# Substitutions in a minibinder against an ArsR family regulator

The target is a transcriptional regulator of the ArsR family from Arboricoccus pini, or possibly one domain of it. The binding site brings together helices and loops from near both ends of the chain.

Target sequence: MPAVLAALSDPTRLALVMVLAEHGEQPWGDFDLRIGKSTFSHHVKVLREAGLLHHRREGTRCWISLRRDLKSGYGEVLAMLLKLAADDPLVAELAATARLPLPA

The starting design is a helical minibinder of 88 residues: SPSASDYSEEQLLAMLVLFVAVRQGNRKAVEEARRRLRKLGVSEEMIDKVVAAAEAADPADLGDDDELARRSPRVRDRRLFIKFLESQ

Backbone model:
Amino acid sequence: MPAVLAALSDPTRLALVMVLAEHGEQPWGDFDLRIGKSTFSHHVKVLREAGLLHHRREGTRCWISLRRDLKSGYGEVLAMLLKLAADDPLVAELAATARLPLPA
Amino acid sequence: SPSASDYSEEQLLAMLVLFVAVRQGNRKAVEEARRRLRKLGVSEEMIDKVVAAAEAADPADLGDDDELARRSPRVRDRRLFIKFLESQ
Repeated sequence: MPAVLAALSDPTRLALVMVLAEHGEQPWGDFDLRIGKSTFSHHVKVLREAGLLHHRREGTRCWISLRRDLKSGYGEVLAMLLKLAADDPLVAELAATARLPLPA
Repeated sequence: SPSASDYSEEQLLAMLVLFVAVRQGNRKAVEEARRRLRKLGVSEEMIDKVVAAAEAADPADLGDDDELARRSPRVRDRRLFIKFLESQ
């Protein structure tokens, strides 16, 4: 199973990718998870290992973003999937409540 | 018959997009996904198989033990797509 299909098979991870696609780079922060019952760090790890996230450390703060060097065709297909995922009421709810502690 | 290992990640993701678009009845997204798959070199035969599989997919085939699939139509559609791929 390609890692990208597995990584995008969870509504929490879909919501996280949608938030990053819409709002750009976000702080990892203290990671008091506001989304789902799964640990936030586990979801970030899964997405990073699938090649979807970039992780940047700045002093004591960490930042996550979508990788901007995604190939043009792949990035366009991902955007199509995210647009279709926005209709899912669970994904939409998670995206609304998964907003990180401070807006970018 | 080709298997999931015969396709690139971009091809598989585009097939998933097509599958989901058909499940949603989103005709505009269906046509865009078909166009993308053709550009990626996926045969019309496989494209038609994906569409037929999405139209015929029965959530009962997943069983009731996947709570996320029950609560999330998009997770359910992805699980059904994976099941289709495994049957190829």

All structures and binding effects here are computed estimates that only experiments could confirm. Each variant is made from the parent, the leading design at that point, and replaces it only by ranking better.

## V75I

What happens when V75, in the binder's fifth helix, grows into isoleucine?

Prediction: The variant ranks about level with the parent. Valine rests against target D10 and P11, and isoleucine also reaches S9. Binder R74 gains a hydrogen bond to the backbone of target L84, and binder R78 meets target L81, but the added contacts bring no clear advantage.

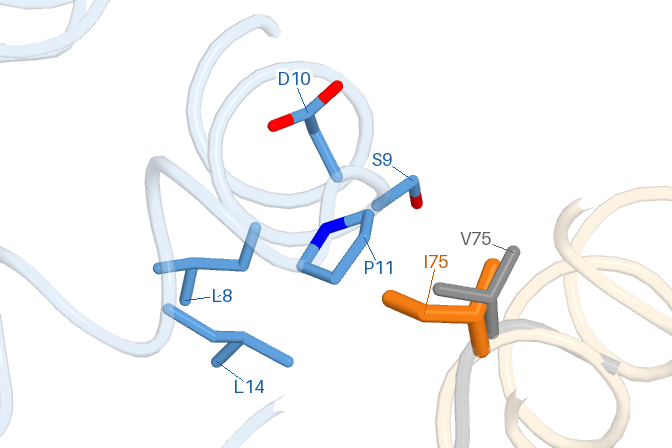
V75I is shown with the old side chain in gray, the new one in orange, and target L8, S9, D10, P11 and L14 in blue. These views use one predicted model apiece and draw its polar contacts as dashes; the description keeps to bonds found in a majority of the models.

## R36A

How does the design fare with R36, in its second helix, trimmed to alanine?

Prediction: Predicted binding is essentially unchanged. Arginine lies against target E76 and V77 and forms a salt bridge with E76. Alanine touches target M80 instead, and binder V75 loses contact with target D10. The salt bridge appears dispensable.

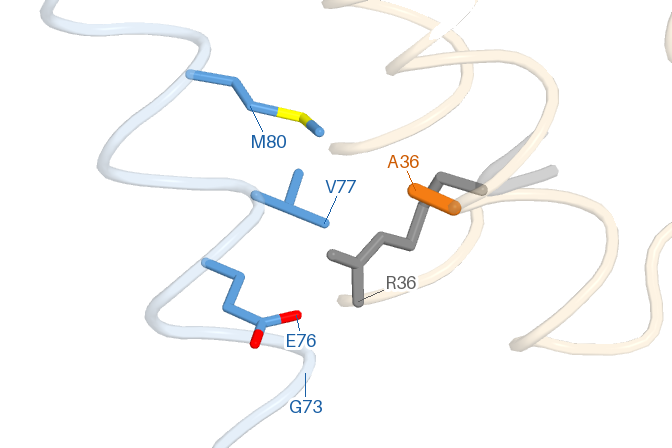
R36A is shown with target G73, E76, V77 and M80.

## L12K

What follows if lysine replaces L12 in the binder's first helix?

Prediction: This variant ranks far worse. Leucine sits against target P2, whereas the lysine variant cannot be placed reliably on the target. A charged side chain is probably a poor partner for the nonpolar proline ring.

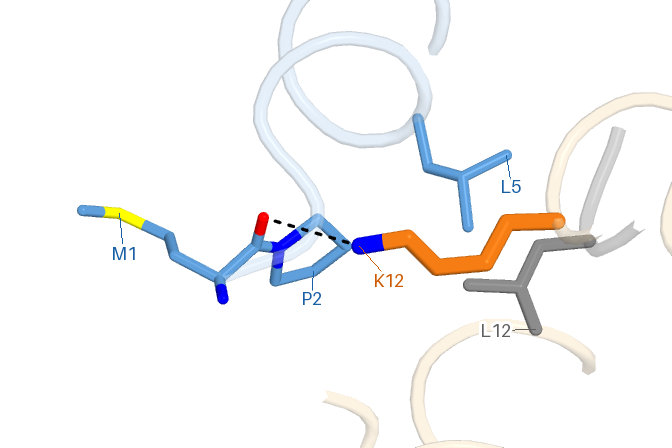
L12K appears beside target M1, P2 and L5.

## V75M

Back in the fifth helix, what does a flexible methionine do at binder position 75?

Prediction: It is predicted to bind about as well as valine. Like isoleucine, methionine keeps target D10 and P11 and adds S9. The position seems to accept several hydrophobic shapes, and valine stays.

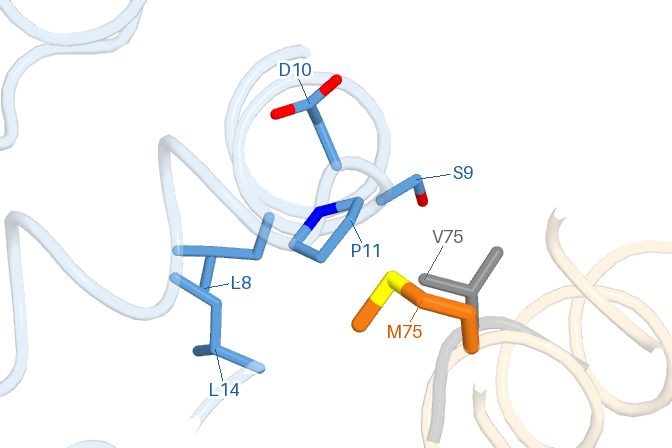
V75M is drawn with target L8, S9, D10, P11 and L14.

## V17I

Suppose V17, in the binder's first helix, becomes isoleucine. Where does the variant rank?

Prediction: It is a far poorer predicted binder. Valine nestles against target M80 and L81, and with isoleucine no dependable complex emerges. Both residues are hydrophobic and branched, so the likely problem is space: even one extra carbon can crowd a closely fitted interface.

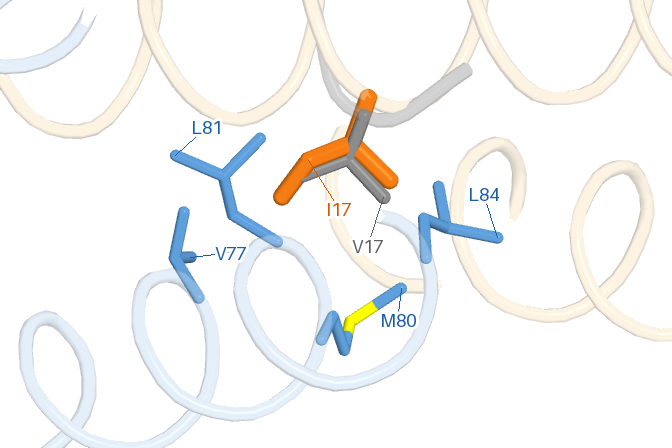
V17I is shown among target V77, M80, L81 and L84.

## A33K

What is the effect of lysine in place of A33, in the binder's second helix?

Prediction: Predicted binding is sharply reduced. Alanine only grazes target M80, and the variant's bound arrangement is uncertain. A residue that makes little contact may still need to be small, as there may be no room for a long, charged chain.

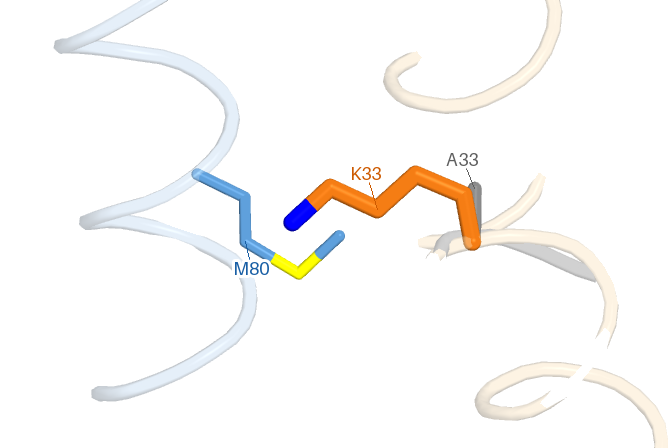
The A33K variant is laid onto the parent's pose, beside target M80.

## P73G

How does exchanging rigid P73 for glycine, at the start of the binder's fifth helix, play out?

Prediction: The ranking hardly moves. Proline brushes target D88, while glycine forms a hydrogen bond to it through the binder backbone. Contacts between binder R36 and target E76, and between binder R71 and target L90, disappear, perhaps offsetting that gain.

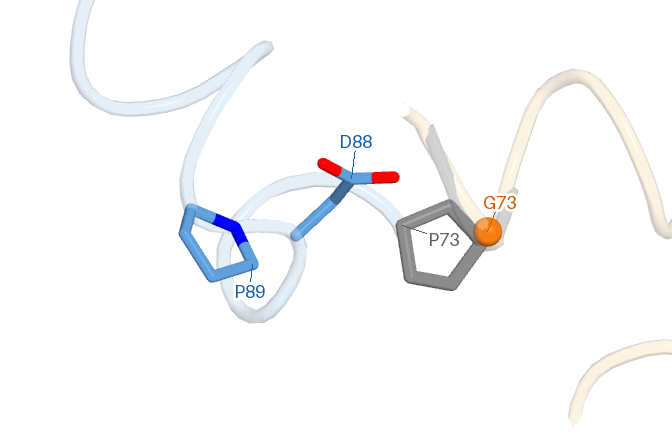
P73G appears with target D88 and P89.

## E10K

What comes of reversing the charge at E10, in the binder's first helix?

Prediction: The variant is predicted to bind far worse. Glutamate lies against target G73 and Y74 and hydrogen-bonds to the Y74 backbone. Lysine leaves no trustworthy structure to inspect, but its length and positive charge may suit this patch of target helix poorly.

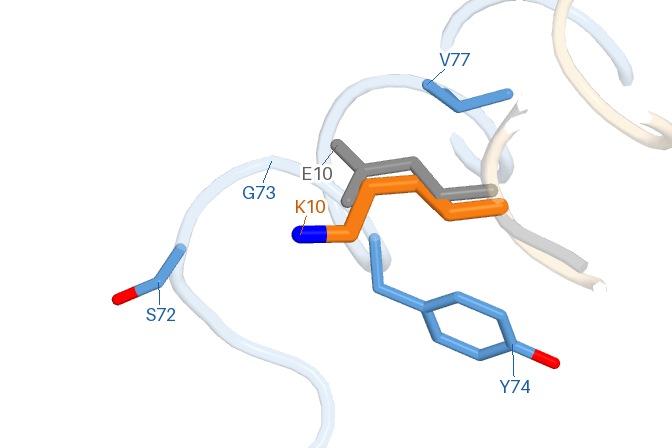
E10K is shown with target S72, G73, Y74 and V77.

## E10D

And if binder E10 keeps its charge but shortens to aspartate?

Prediction: It ranks worse than the parent. Aspartate still touches target Y74, but loses G73 and the hydrogen bond. One possibility is that it holds a charge near the interface with no partner to compensate for displaced water.

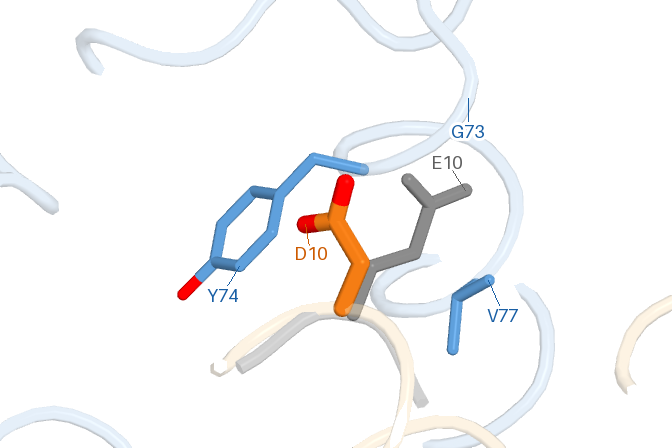
E10D is drawn beside target G73, Y74 and V77.

## S72R

What does arginine do in place of S72, in the loop before the binder's fifth helix?

Prediction: Predicted binding is reduced. Serine touches target P11 and L90 and hydrogen-bonds to D88, while arginine retains only L90. Binder R71 also loses target L90, and binder R74 loses its backbone hydrogen bond to target D88. The bulkier residue seems to unsettle its neighbors.

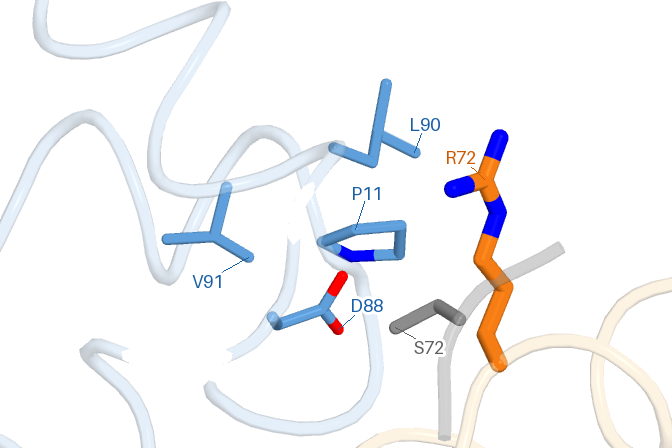
S72R is shown with target P11, D88, L90 and V91.

## E10T

How does threonine compare with glutamate at binder position 10?

Prediction: The variant ranks better and becomes the parent. Threonine keeps target Y74 while giving up G73 and the hydrogen bond, just as aspartate does, so contacts alone cannot explain their opposite outcomes. Taken with lysine, these results suggest that a compact, uncharged side chain is easier to accommodate beside the aromatic Y74.

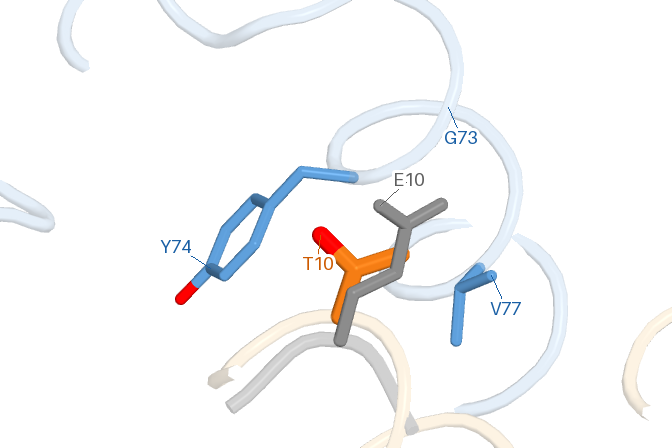
E10T appears beside target G73, Y74 and V77.

## Q24K

With T10 in place, what happens when Q24 in the binder's first helix becomes lysine?

Prediction: Predicted binding stays about the same. Both side chains touch target L84 and hydrogen-bond to its backbone. Lysine adds a salt bridge with target D87, while binder V75 loses target D10. Salt bridges often yield little where water competes for the charges, which may apply here.

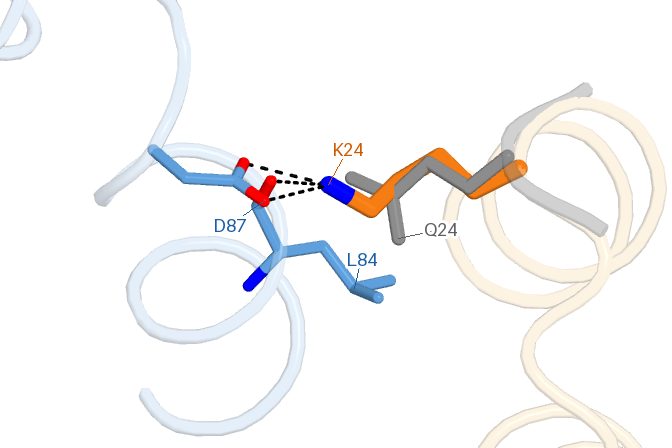
Q24K is drawn with target L84 and D87.

## A4G

What if A4, in the binder's opening loop, loses its methyl group?

Prediction: The variant ranks alongside the parent. Alanine makes only glancing contact with target P2, and glycine has no persistent partner, so there is apparently little to lose.

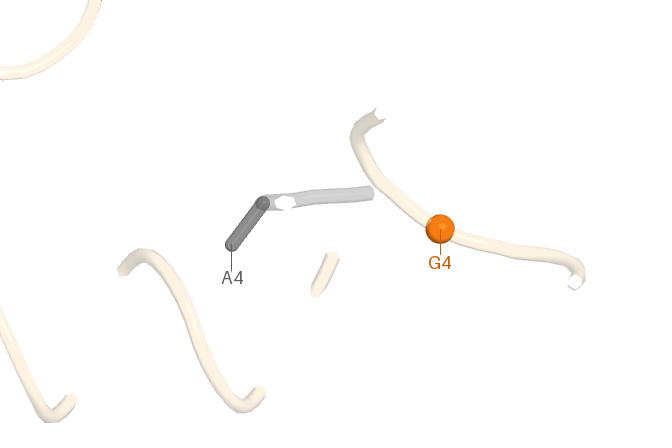
A4G is shown with the parent laid onto the variant's pose and no target residue near enough to draw.

## E32F

How does the design respond to phenylalanine at E32, in its second helix?

Prediction: It is a comparable predicted binder. Glutamate touches target M80, and the ring extends across E76 and V77 too. Binder A29 also settles against target L84. The broader contact brings no evident benefit, and glutamate stays.

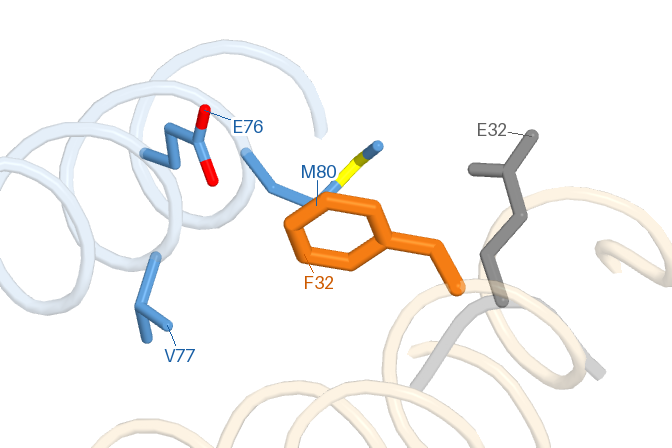
E32F appears with target E76, V77 and M80.

## A29K

In the same binder helix, what does lysine do in place of A29?

Prediction: The variant is predicted to bind worse. Alanine scarcely reaches target L84, while lysine lies against it. That fuller contact does not explain the decline, though bringing a charge close to leucine may carry a cost.

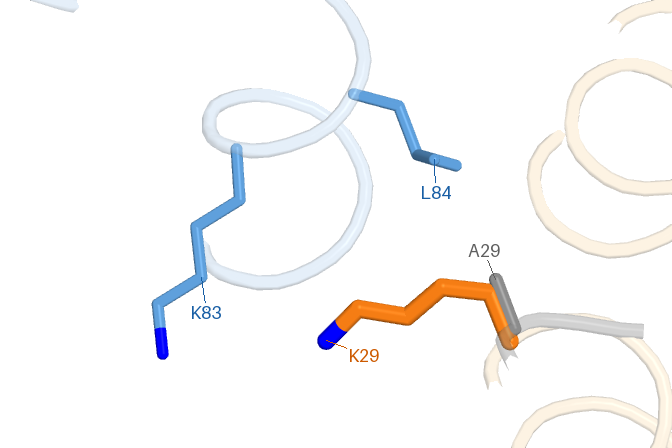
A29K is shown beside target K83 and L84.

## L13N

What results from exchanging L13, in the binder's first helix, for asparagine?

Prediction: Predicted binding is greatly reduced. In the parent, leucine fits against target Y74 and V77, but the variant finds no convincing placement. Asparagine has a roughly similar shape, which points to its polar amide as the probable mismatch with this hydrophobic surface.

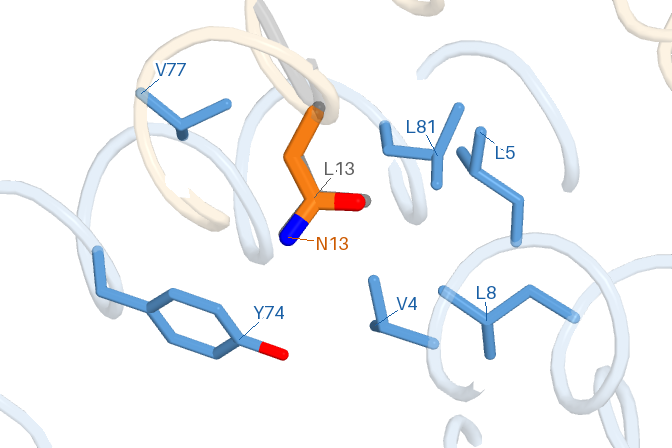
The L13N variant is laid onto the parent's pose, with target V4, L5, L8, Y74, V77 and L81.

## L16R

One helical turn along, how does arginine fare in place of binder L16?

Prediction: It ranks far worse. Leucine meets target L81, and with arginine the binding geometry is unresolved. The substitution plausibly forces a large, charged group into a nonpolar part of the interface.

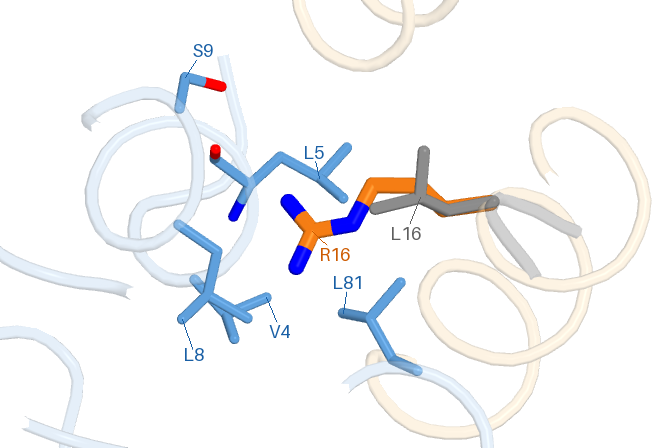
The L16R variant is laid onto the parent's pose, with target V4, L5, L8, S9 and L81.

## R74I

What happens when isoleucine replaces R74 in the binder's fifth helix?

Prediction: Predicted binding is improved, and E10T/R74I becomes the parent. Isoleucine keeps the contacts with target A85 and D88, along with the hydrogen bond from the binder backbone to D88. Binder R78 gains a hydrogen bond to the backbone of target L5, while binder V75 loses target D10. Since position 74 has the same partners, the benefit may come from presenting a nonpolar side chain to the end of a leucine-rich target helix.

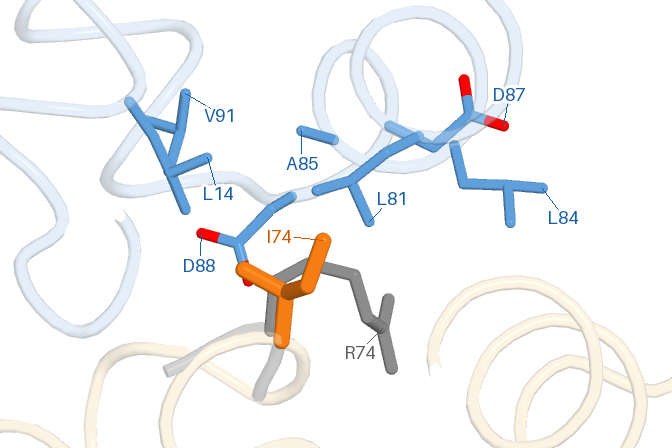
R74I is drawn with target L14, L81, L84, A85, D87, D88 and V91.

## R78I

What does the same exchange do at binder R78, a turn farther along?

Prediction: The variant is a better predicted binder, and the substitution is kept. Isoleucine retains target S9 but gives up the hydrogen bond to the target L5 backbone. Binder I74 now reaches target L84, and binder V75 gains target S9 and D10. The smaller, uncharged residue may let this helix fit more closely.

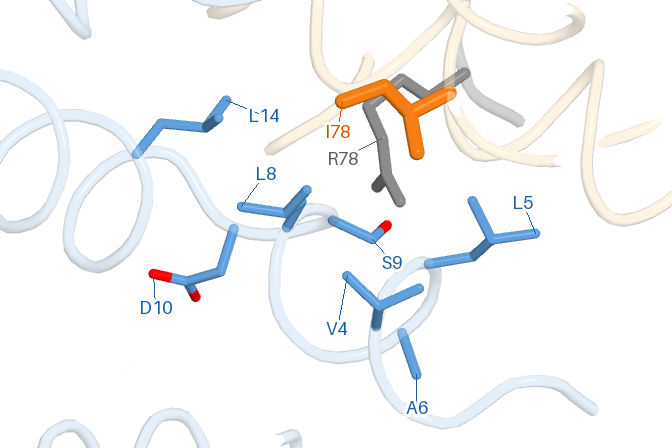
R78I is shown with target V4, L5, A6, L8, S9, D10 and L14.

## E10T/R74I/R78I

The best design overall carries E10T/R74I/R78I. It ranks far better than the starting design, and its interface is predicted with confidence.

Final sequence: SPSASDYSETQLLAMLVLFVAVRQGNRKAVEEARRRLRKLGVSEEMIDKVVAAAEAADPADLGDDDELARRSPIVRDIRLFIKFLESQ

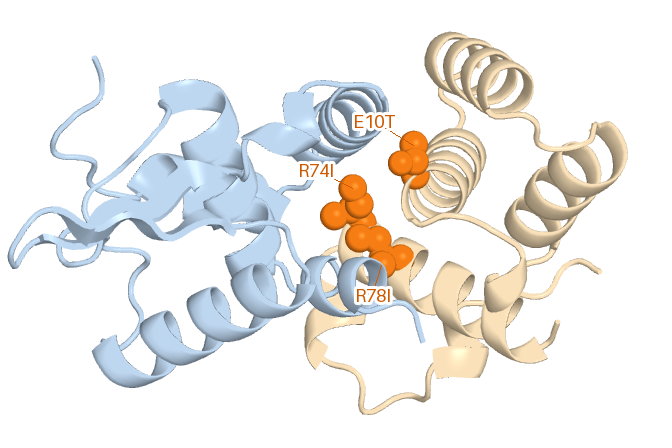
The whole final complex is shown with the target in pale blue, the binder in pale orange, and the E10T/R74I/R78I side chains as orange spheres.

## What this target wants from a binder

The predictions favor a closely fitted hydrophobic face on the binder's first helix: L12 against target P2, L13 against target Y74, V77 and L78, L16 against target L81, and V17 against target M80 and L81. The charged or polar replacements tried at binder positions 12, 13 and 16 rank far worse, as does the slightly larger isoleucine at 17. At position 10, beside target Y74, neutral threonine is preferred to glutamate, aspartate or lysine.

On the binder's fifth helix, the predictions favor isoleucine over arginine at 74, facing target L84, A85 and D88, and at 78, facing target S9. Position 75 accepts valine, isoleucine or methionine. In the preceding loop, the small binder S72, hydrogen-bonded to target D88, is preferred to arginine.

On the binder's second helix, the predictions favor keeping alanine and avoiding lysine at 29 and especially 33, near target L84 and M80. Salt bridges from binder positions 24 and 36, or an aromatic ring at 32, make little difference. Predicted binding appears to depend more on uncharged side chains of suitable size at the central positions than on extra contacts around them.